The site on HPr, a bacterial phosphocarrier protein, poses a mixed chemical problem. Exposed leucine, methionine and alanine side chains lie among histidines, a serine and charged residues of both signs, so a binder must cover a greasy patch without stranding the polar groups around it. The binder here is an antibody Fv.

Target sequence: MPTHKAVVTASVGLHARPAAVFVRAVTDTGLPVTIAKAGISGVDARSLLQVMAADFHHGCEVELGVNETALNGPASHQEAREALKDLAGLLESQGAP

Starting design: VH: QVQLQESGPGLVKPSETLSLTCTVSGFSISDDFWHWVRQAPGKGLEWLGVIIYSGETAYNTPFTSRLTISVDTSKNQFSLKLSSVTAADTAVYYCARTSFDDSDHWGQGTLVTVSS VL: EIVLTQSPDFQSVTPKEKVTITCRASQSVSNGLHWYQQKPDQSPKLLIKHADELESGIPSRFSGSGSGTDFTLTINSLEAEDAATYYCQQFKNAKYTFGQGTKLEIK

Every structure and outcome below reflects a computer model's picture of the complex, and none comes from an experiment. Antibody residues are marked heavy or light, and all others belong to HPr. Numbering runs sequentially along each chain, with no antibody scheme. Each design is compared with the working design, the best one so far.

## Design 1: heavy E56→Q and light N93→L

Heavy E56, in CDR-H2, hydrogen-bonds to target S47 and the backbone of L48 while resting against S47 and L49. Light N93, in CDR-L3, lies against target A53. With glutamine and leucine in their places, the modelled interface deteriorates and the starting design stays. No reliable pose emerges, and either edit could be responsible.

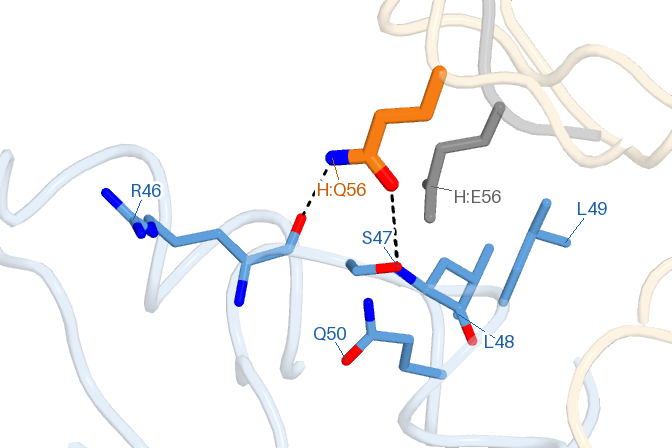
Heavy E56→Q is shown with target R46, S47, L48, L49 and Q50, with the old side chain gray, the new one orange and the target's residues blue. Only one of the repeated predictions is pictured each time, with dashes for its possible hydrogen bonds; the text counts only contacts that most of the models share.

## Design 2: light N93→K

Lysine replaces the asparagine beside target A53. The edit is predicted to be tolerated, without gain, and is not kept. The lysine meets target D55 in a salt bridge and makes a backbone hydrogen bond to H15. Light K92 already pairs with D55, so another positive charge may add little.

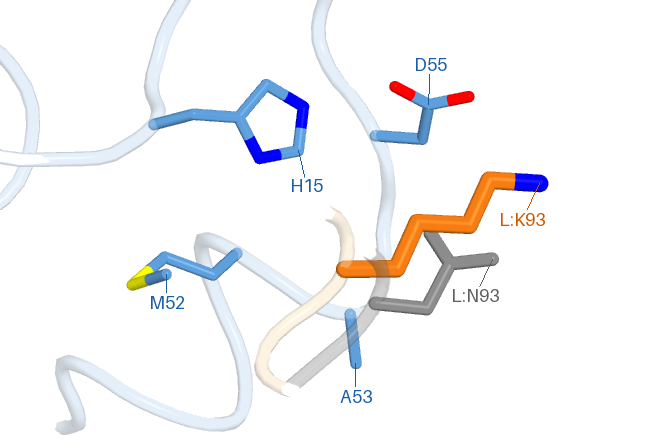
Light N93→K is shown with target H15, M52, A53 and D55.

## Design 3: heavy E56→N

The glutamate that reaches target S47 and the L48 backbone becomes a shorter, neutral amide. The modelled interaction gets much weaker. The pose is uncertain, but losing both reach and charge would plausibly disrupt those hydrogen bonds.

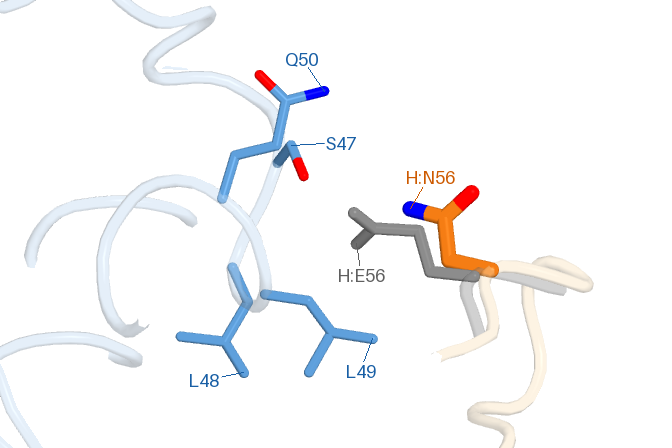
Heavy E56→N is laid onto the earlier pose beside target S47, L48, L49 and Q50.

## Design 4: heavy E56→Q

Glutamine, now the only edit, keeps the length of the side chain at target S47 and removes its charge. This is a poorer predicted binder, with no dependable pose, so the edit could by itself account for design 1. A carboxylate accepts hydrogen bonds strongly through both oxygens, which probably suits a serine hydroxyl and nearby backbone NH groups better than an amide does.

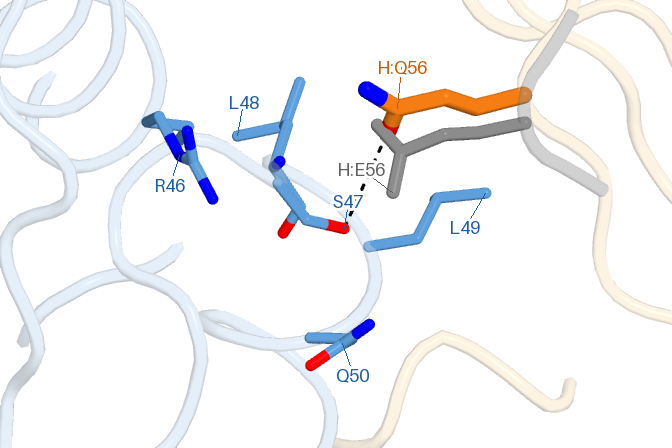
Heavy E56→Q is shown with target R46, S47, L48, L49 and Q50.

## Design 5: heavy D104→E and light N31→D

Heavy D104, in CDR-H3, has no steady contact with HPr, and light N31, in CDR-L1, only grazes target V12. Lengthening the first and charging the second is predicted to diminish binding. Without a trustworthy pose, contacts cannot explain the loss or assign it to either edit.

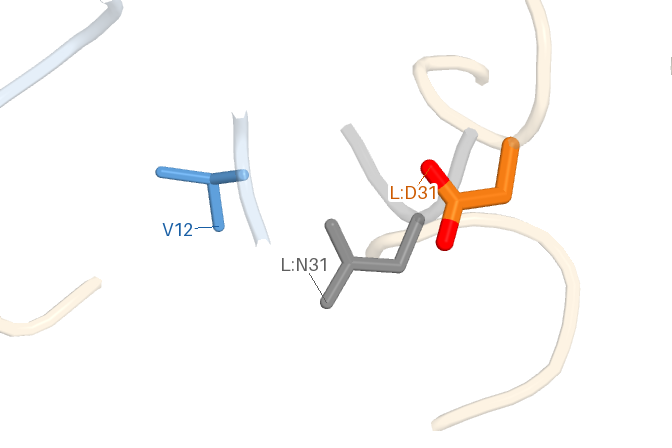
Light N31→D is shown with target V12.

## Design 6: heavy D31→V and heavy E56→I

Branched hydrocarbons replace heavy D31, which forms a salt bridge with target R24, and heavy E56, the partner of S47. The modelled interface deteriorates sharply, leaving no clear placement. Neither new side chain can form hydrogen bonds or salt bridges, a likely cause, though their shares are unknown.

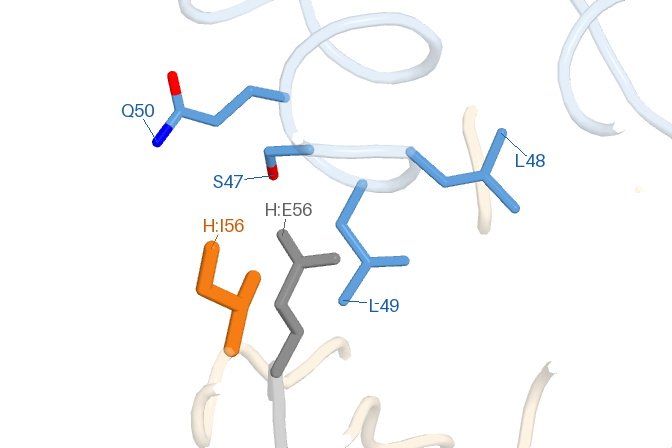
Heavy E56→I is shown with target S47, L48, L49 and Q50.

## Design 7: heavy F33→M and heavy E56→H

Heavy F33, in CDR-H1, covers target L48, L49 and M52, next to where heavy E56 holds S47. Substituting methionine and histidine is predicted to be damaging, and the pose is unresolved. The missing carboxylate may be enough to explain this, so we learn little about the methionine.

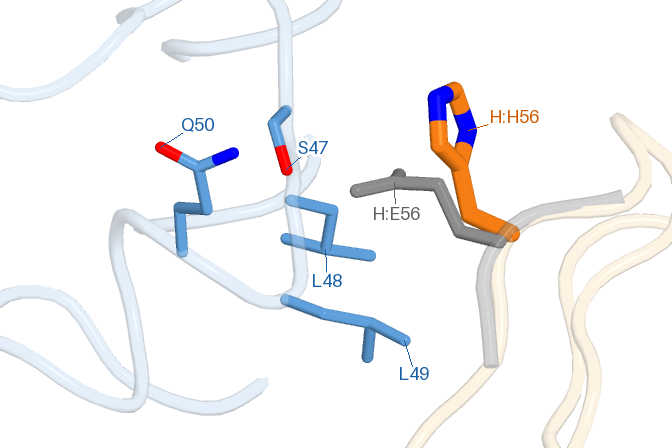
Heavy E56→H is laid onto the earlier pose beside target S47, L48, L49 and Q50.

## Design 8: heavy E56→Y

Tyrosine brings a ring and a hydroxyl to the position facing target S47 and L49. The result is a far poorer predicted binder with no settled pose. A bulky, neutral phenol apparently cannot stand in for the carboxylate, even beside leucines.

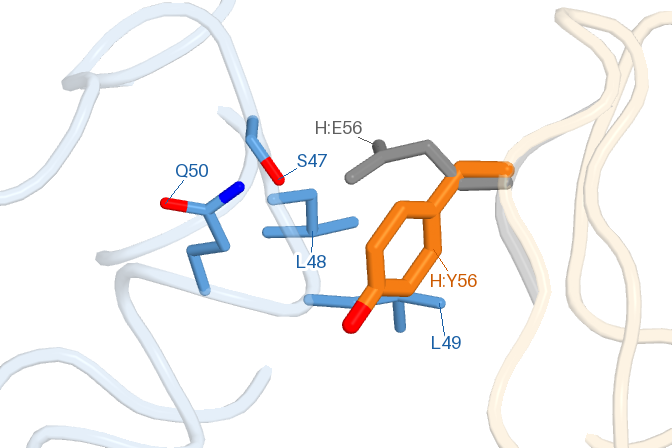
Heavy E56→Y is laid onto the earlier pose beside target S47, L48, L49 and Q50.

## Design 9: light A94→F

Light A94, in CDR-L3, sits against target L49, and phenylalanine offers much more nonpolar surface. The modelled interaction gets weaker. There is no reliable structure to inspect, but the ring may be too large for a space that fits a methyl group.

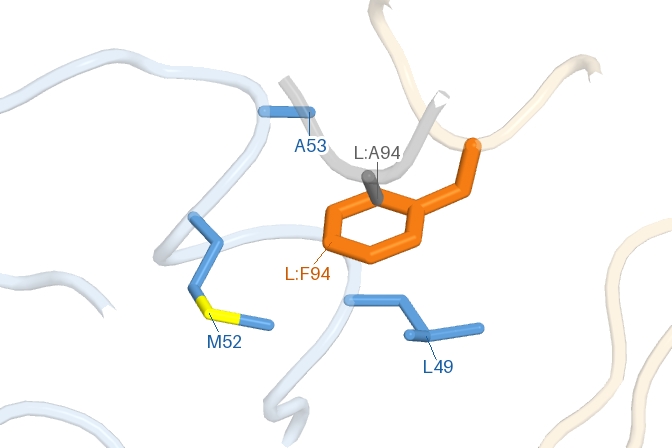
Light A94→F is shown with target L49, M52 and A53.

## Design 10: heavy I52→V

Heavy I52, in CDR-H2, touches target L48, and valine trims it by one carbon. Predicted binding is about unchanged, and the edit is not kept. The valine touches L49 instead, and the salt bridge from heavy D101 to target R17 disappears. Either branched side chain seems able to serve these leucines.

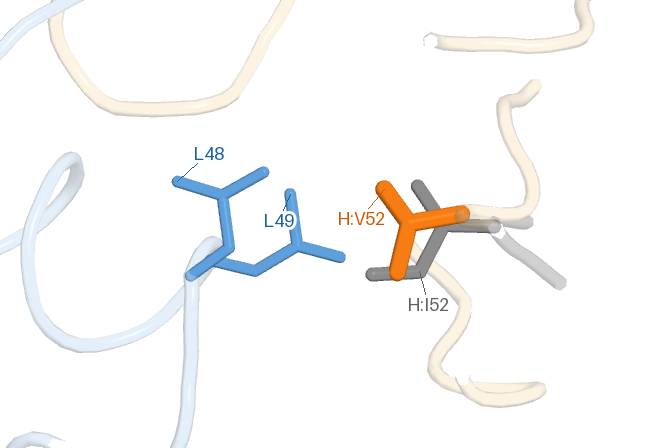
Heavy I52→V is shown with target L48 and L49.

## Design 11: heavy E56→Q and heavy T57→A

Glutamine again replaces the partner of target S47, while neighbouring heavy T57, which just brushes L49, shrinks to alanine. Together they are predicted to diminish binding greatly, and no firm pose results. The loss exceeds that from glutamine alone, hinting that the threonine supports the loop, at least when the glutamate is gone.

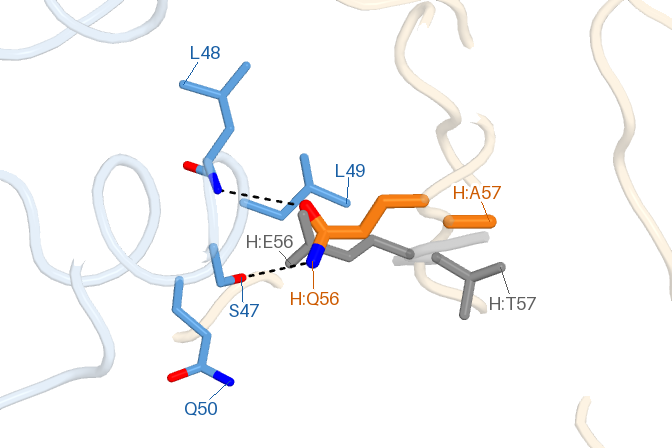
Heavy E56→Q and heavy T57→A are shown with target S47, L48, L49 and Q50.

## Design 12: heavy F100→M

Heavy F100, in CDR-H3, lies across target A16, R17 and A20. With methionine there, the modelled interface improves greatly, and this becomes the working design.

The methionine covers the same residues, and its backbone hydrogen-bonds to that of R17. Elsewhere, heavy F33 gains target A16, light F91 shifts from M52 to H15, and light A94 moves from L49 to A53. A flexible chain probably fits this surface better than a rigid ring, letting the antibody settle differently.

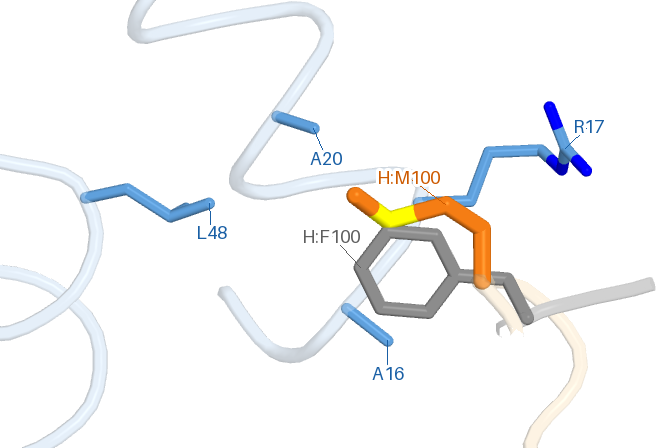
Heavy F100→M is shown with target A16, R17, A20 and L48.

## Design 13: light N93→K

In the new working design, light N93 only skims target A53. Lysine here is predicted to be severely damaging and is dropped. No dependable pose explains why, but the contrast with design 2 suggests that the shifted light-chain contacts change what this position accepts.

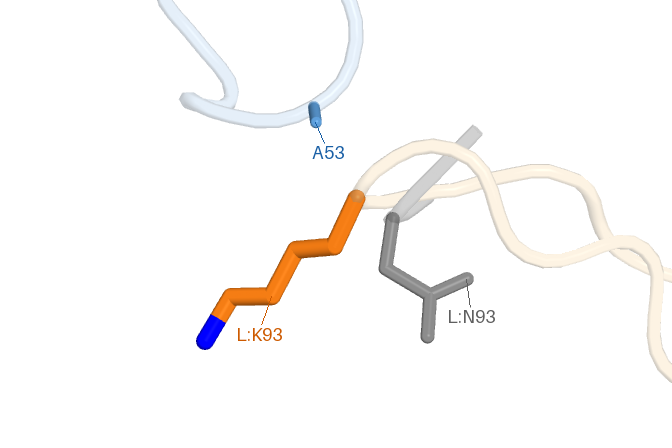
Light N93→K is laid onto the earlier pose beside target A53.

## Design 14: heavy Y53→A and light F91→W

Heavy Y53, in CDR-H2, makes no lasting target contact, while light F91, in CDR-L3, leans on target H15. Removing the first ring and enlarging the second is predicted to boost binding, and both edits join the working design. The tryptophan spans target H15 and M52, whereas the alanine still has no steady partner. The broader ring is a plausible cause, but neither edit is tested alone.

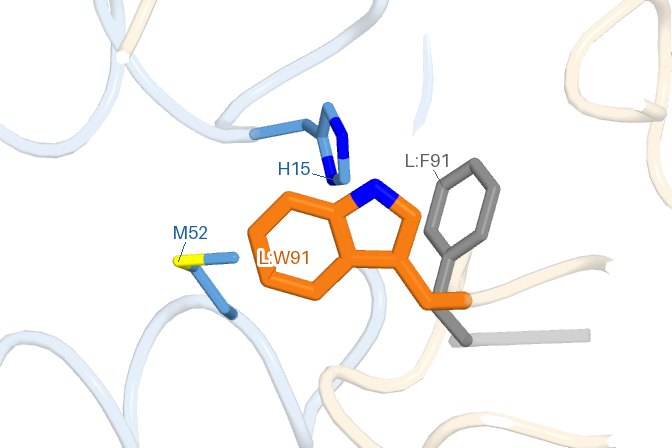
Light F91→W is shown with target H15 and M52.

## Design 15: heavy F33→T and light N93→D

Heavy F33 now covers target A16, L48, L49 and M52, and light N93 lightly meets M52 and A53. With threonine and aspartate, the modelled interaction becomes much weaker and the pose uncertain, so neither is kept. Threonine may leave the greasy patch uncovered, and aspartate may be repelled by target D55; the effects cannot be separated.

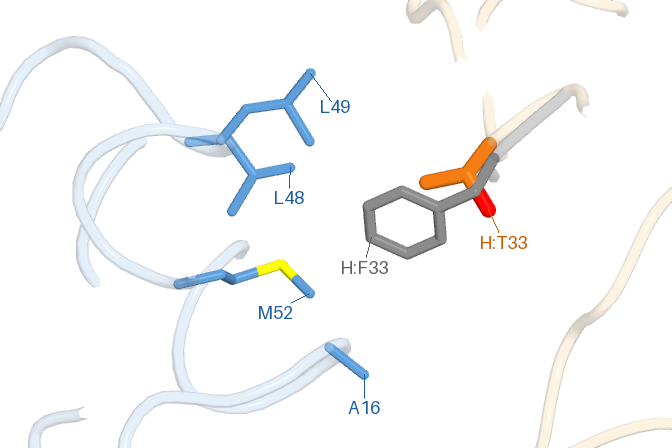
Heavy F33→T is laid onto the earlier pose beside target A16, L48, L49 and M52.

## Design 16: light N93→K

Lysine replaces the asparagine at the fringe of target M52 and A53, now alongside the edits from design 14. The modelled interface holds about level, and the asparagine stays. The lysine rests against target A53 and D55, showing that added contact need not bring a predicted gain.

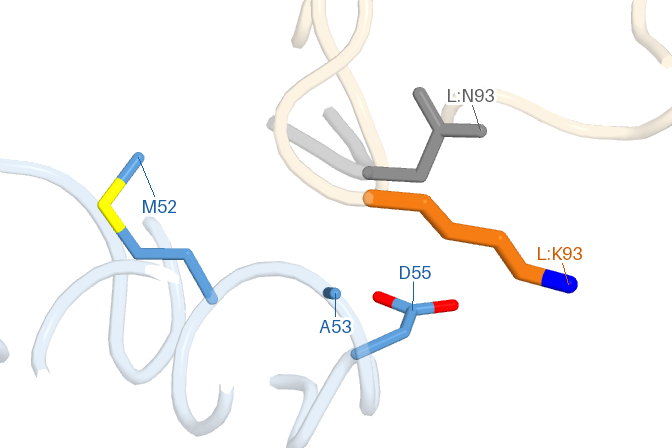
Light N93→K is shown with target M52, A53 and D55.

## Design 17: heavy D104→T

Neutral, branched threonine replaces a CDR-H3 aspartate that has no stable contact with HPr. The edit is predicted to be advantageous and enters the working design. Threonine has no steady target partner either, so contacts do not explain the gain. An effect on loop shape or local charge is possible.

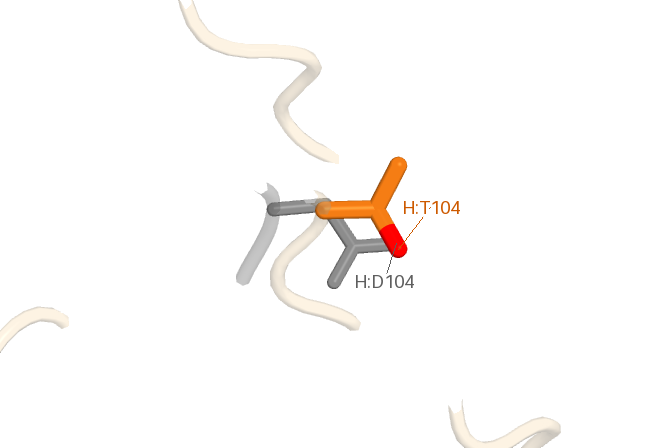
Heavy D104→T is shown with no target residue near enough to draw.

## Design 18: light S30→T

Light S30, in CDR-L1, makes glancing contact with target H57, and threonine adds a methyl group. Predicted binding stays much the same, so the serine remains. The threonine has no consistent contact, suggesting that this peripheral position contributes little.

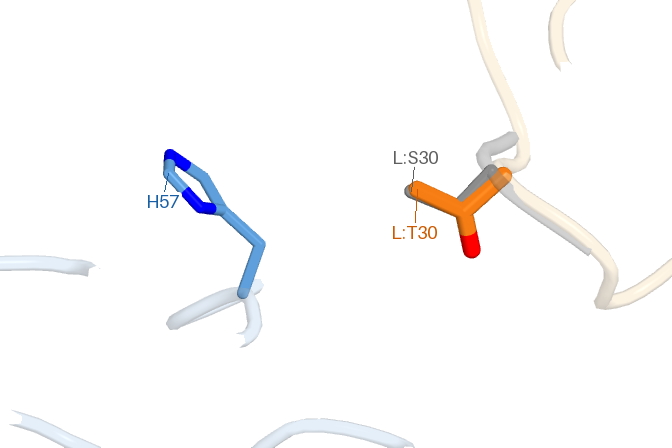
Light S30→T is shown with target H57.

## The resulting design

The best design overall is design 17, which carries heavy Y53→A, heavy F100→M, heavy D104→T and light F91→W. It is a far better predicted binder than the start, and its interface is modelled with confidence.

Final sequence: VH: QVQLQESGPGLVKPSETLSLTCTVSGFSISDDFWHWVRQAPGKGLEWLGVIIASGETAYNTPFTSRLTISVDTSKNQFSLKLSSVTAADTAVYYCARTSMDDSTHWGQGTLVTVSS VL: EIVLTQSPDFQSVTPKEKVTITCRASQSVSNGLHWYQQKPDQSPKLLIKHADELESGIPSRFSGSGSGTDFTLTINSLEAEDAATYYCQQWKNAKYTFGQGTKLEIK

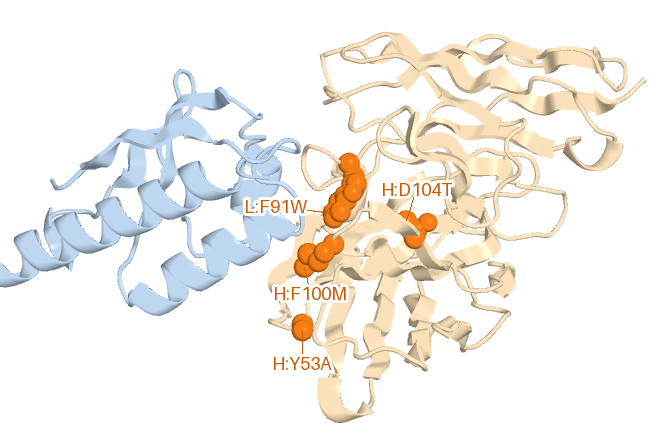
The whole final complex is shown with the target pale blue, the binder pale orange and the side chains that differ from the start as orange spheres.

## What HPr wants from a binder

The predictions favor glutamate at heavy 56, where it hydrogen-bonds to target S47 and the backbone of L48 and L49. Every design that replaces it fares worse, even with glutamine alone.

Across the nonpolar patch, they favor hydrophobic side chains of fitting size. Heavy F33 covers target A16, L48, L49 and M52, with isoleucine or valine at heavy 52 beside the leucines. Flexible methionine at heavy 100 is strongly preferred to phenylalanine over target A16, R17 and A20. Small light A94 fits against M52 and A53, and light W91, favored together with heavy A53, spans H15 and M52.

Polar partners complete the modelled interface, although they are never edited: heavy D101 pairs with target R17, heavy D102 with H15, and light K92 with D55 and H57. Away from the contact surface, threonine is favored over aspartate at heavy 104.

The predictions argue against losing the heavy 56 carboxylate, placing a large ring at light 94 and, less certainly, giving up the ring of heavy F33. Lysine at light 93 is at best neutral and can be very costly, depending on the edits around it.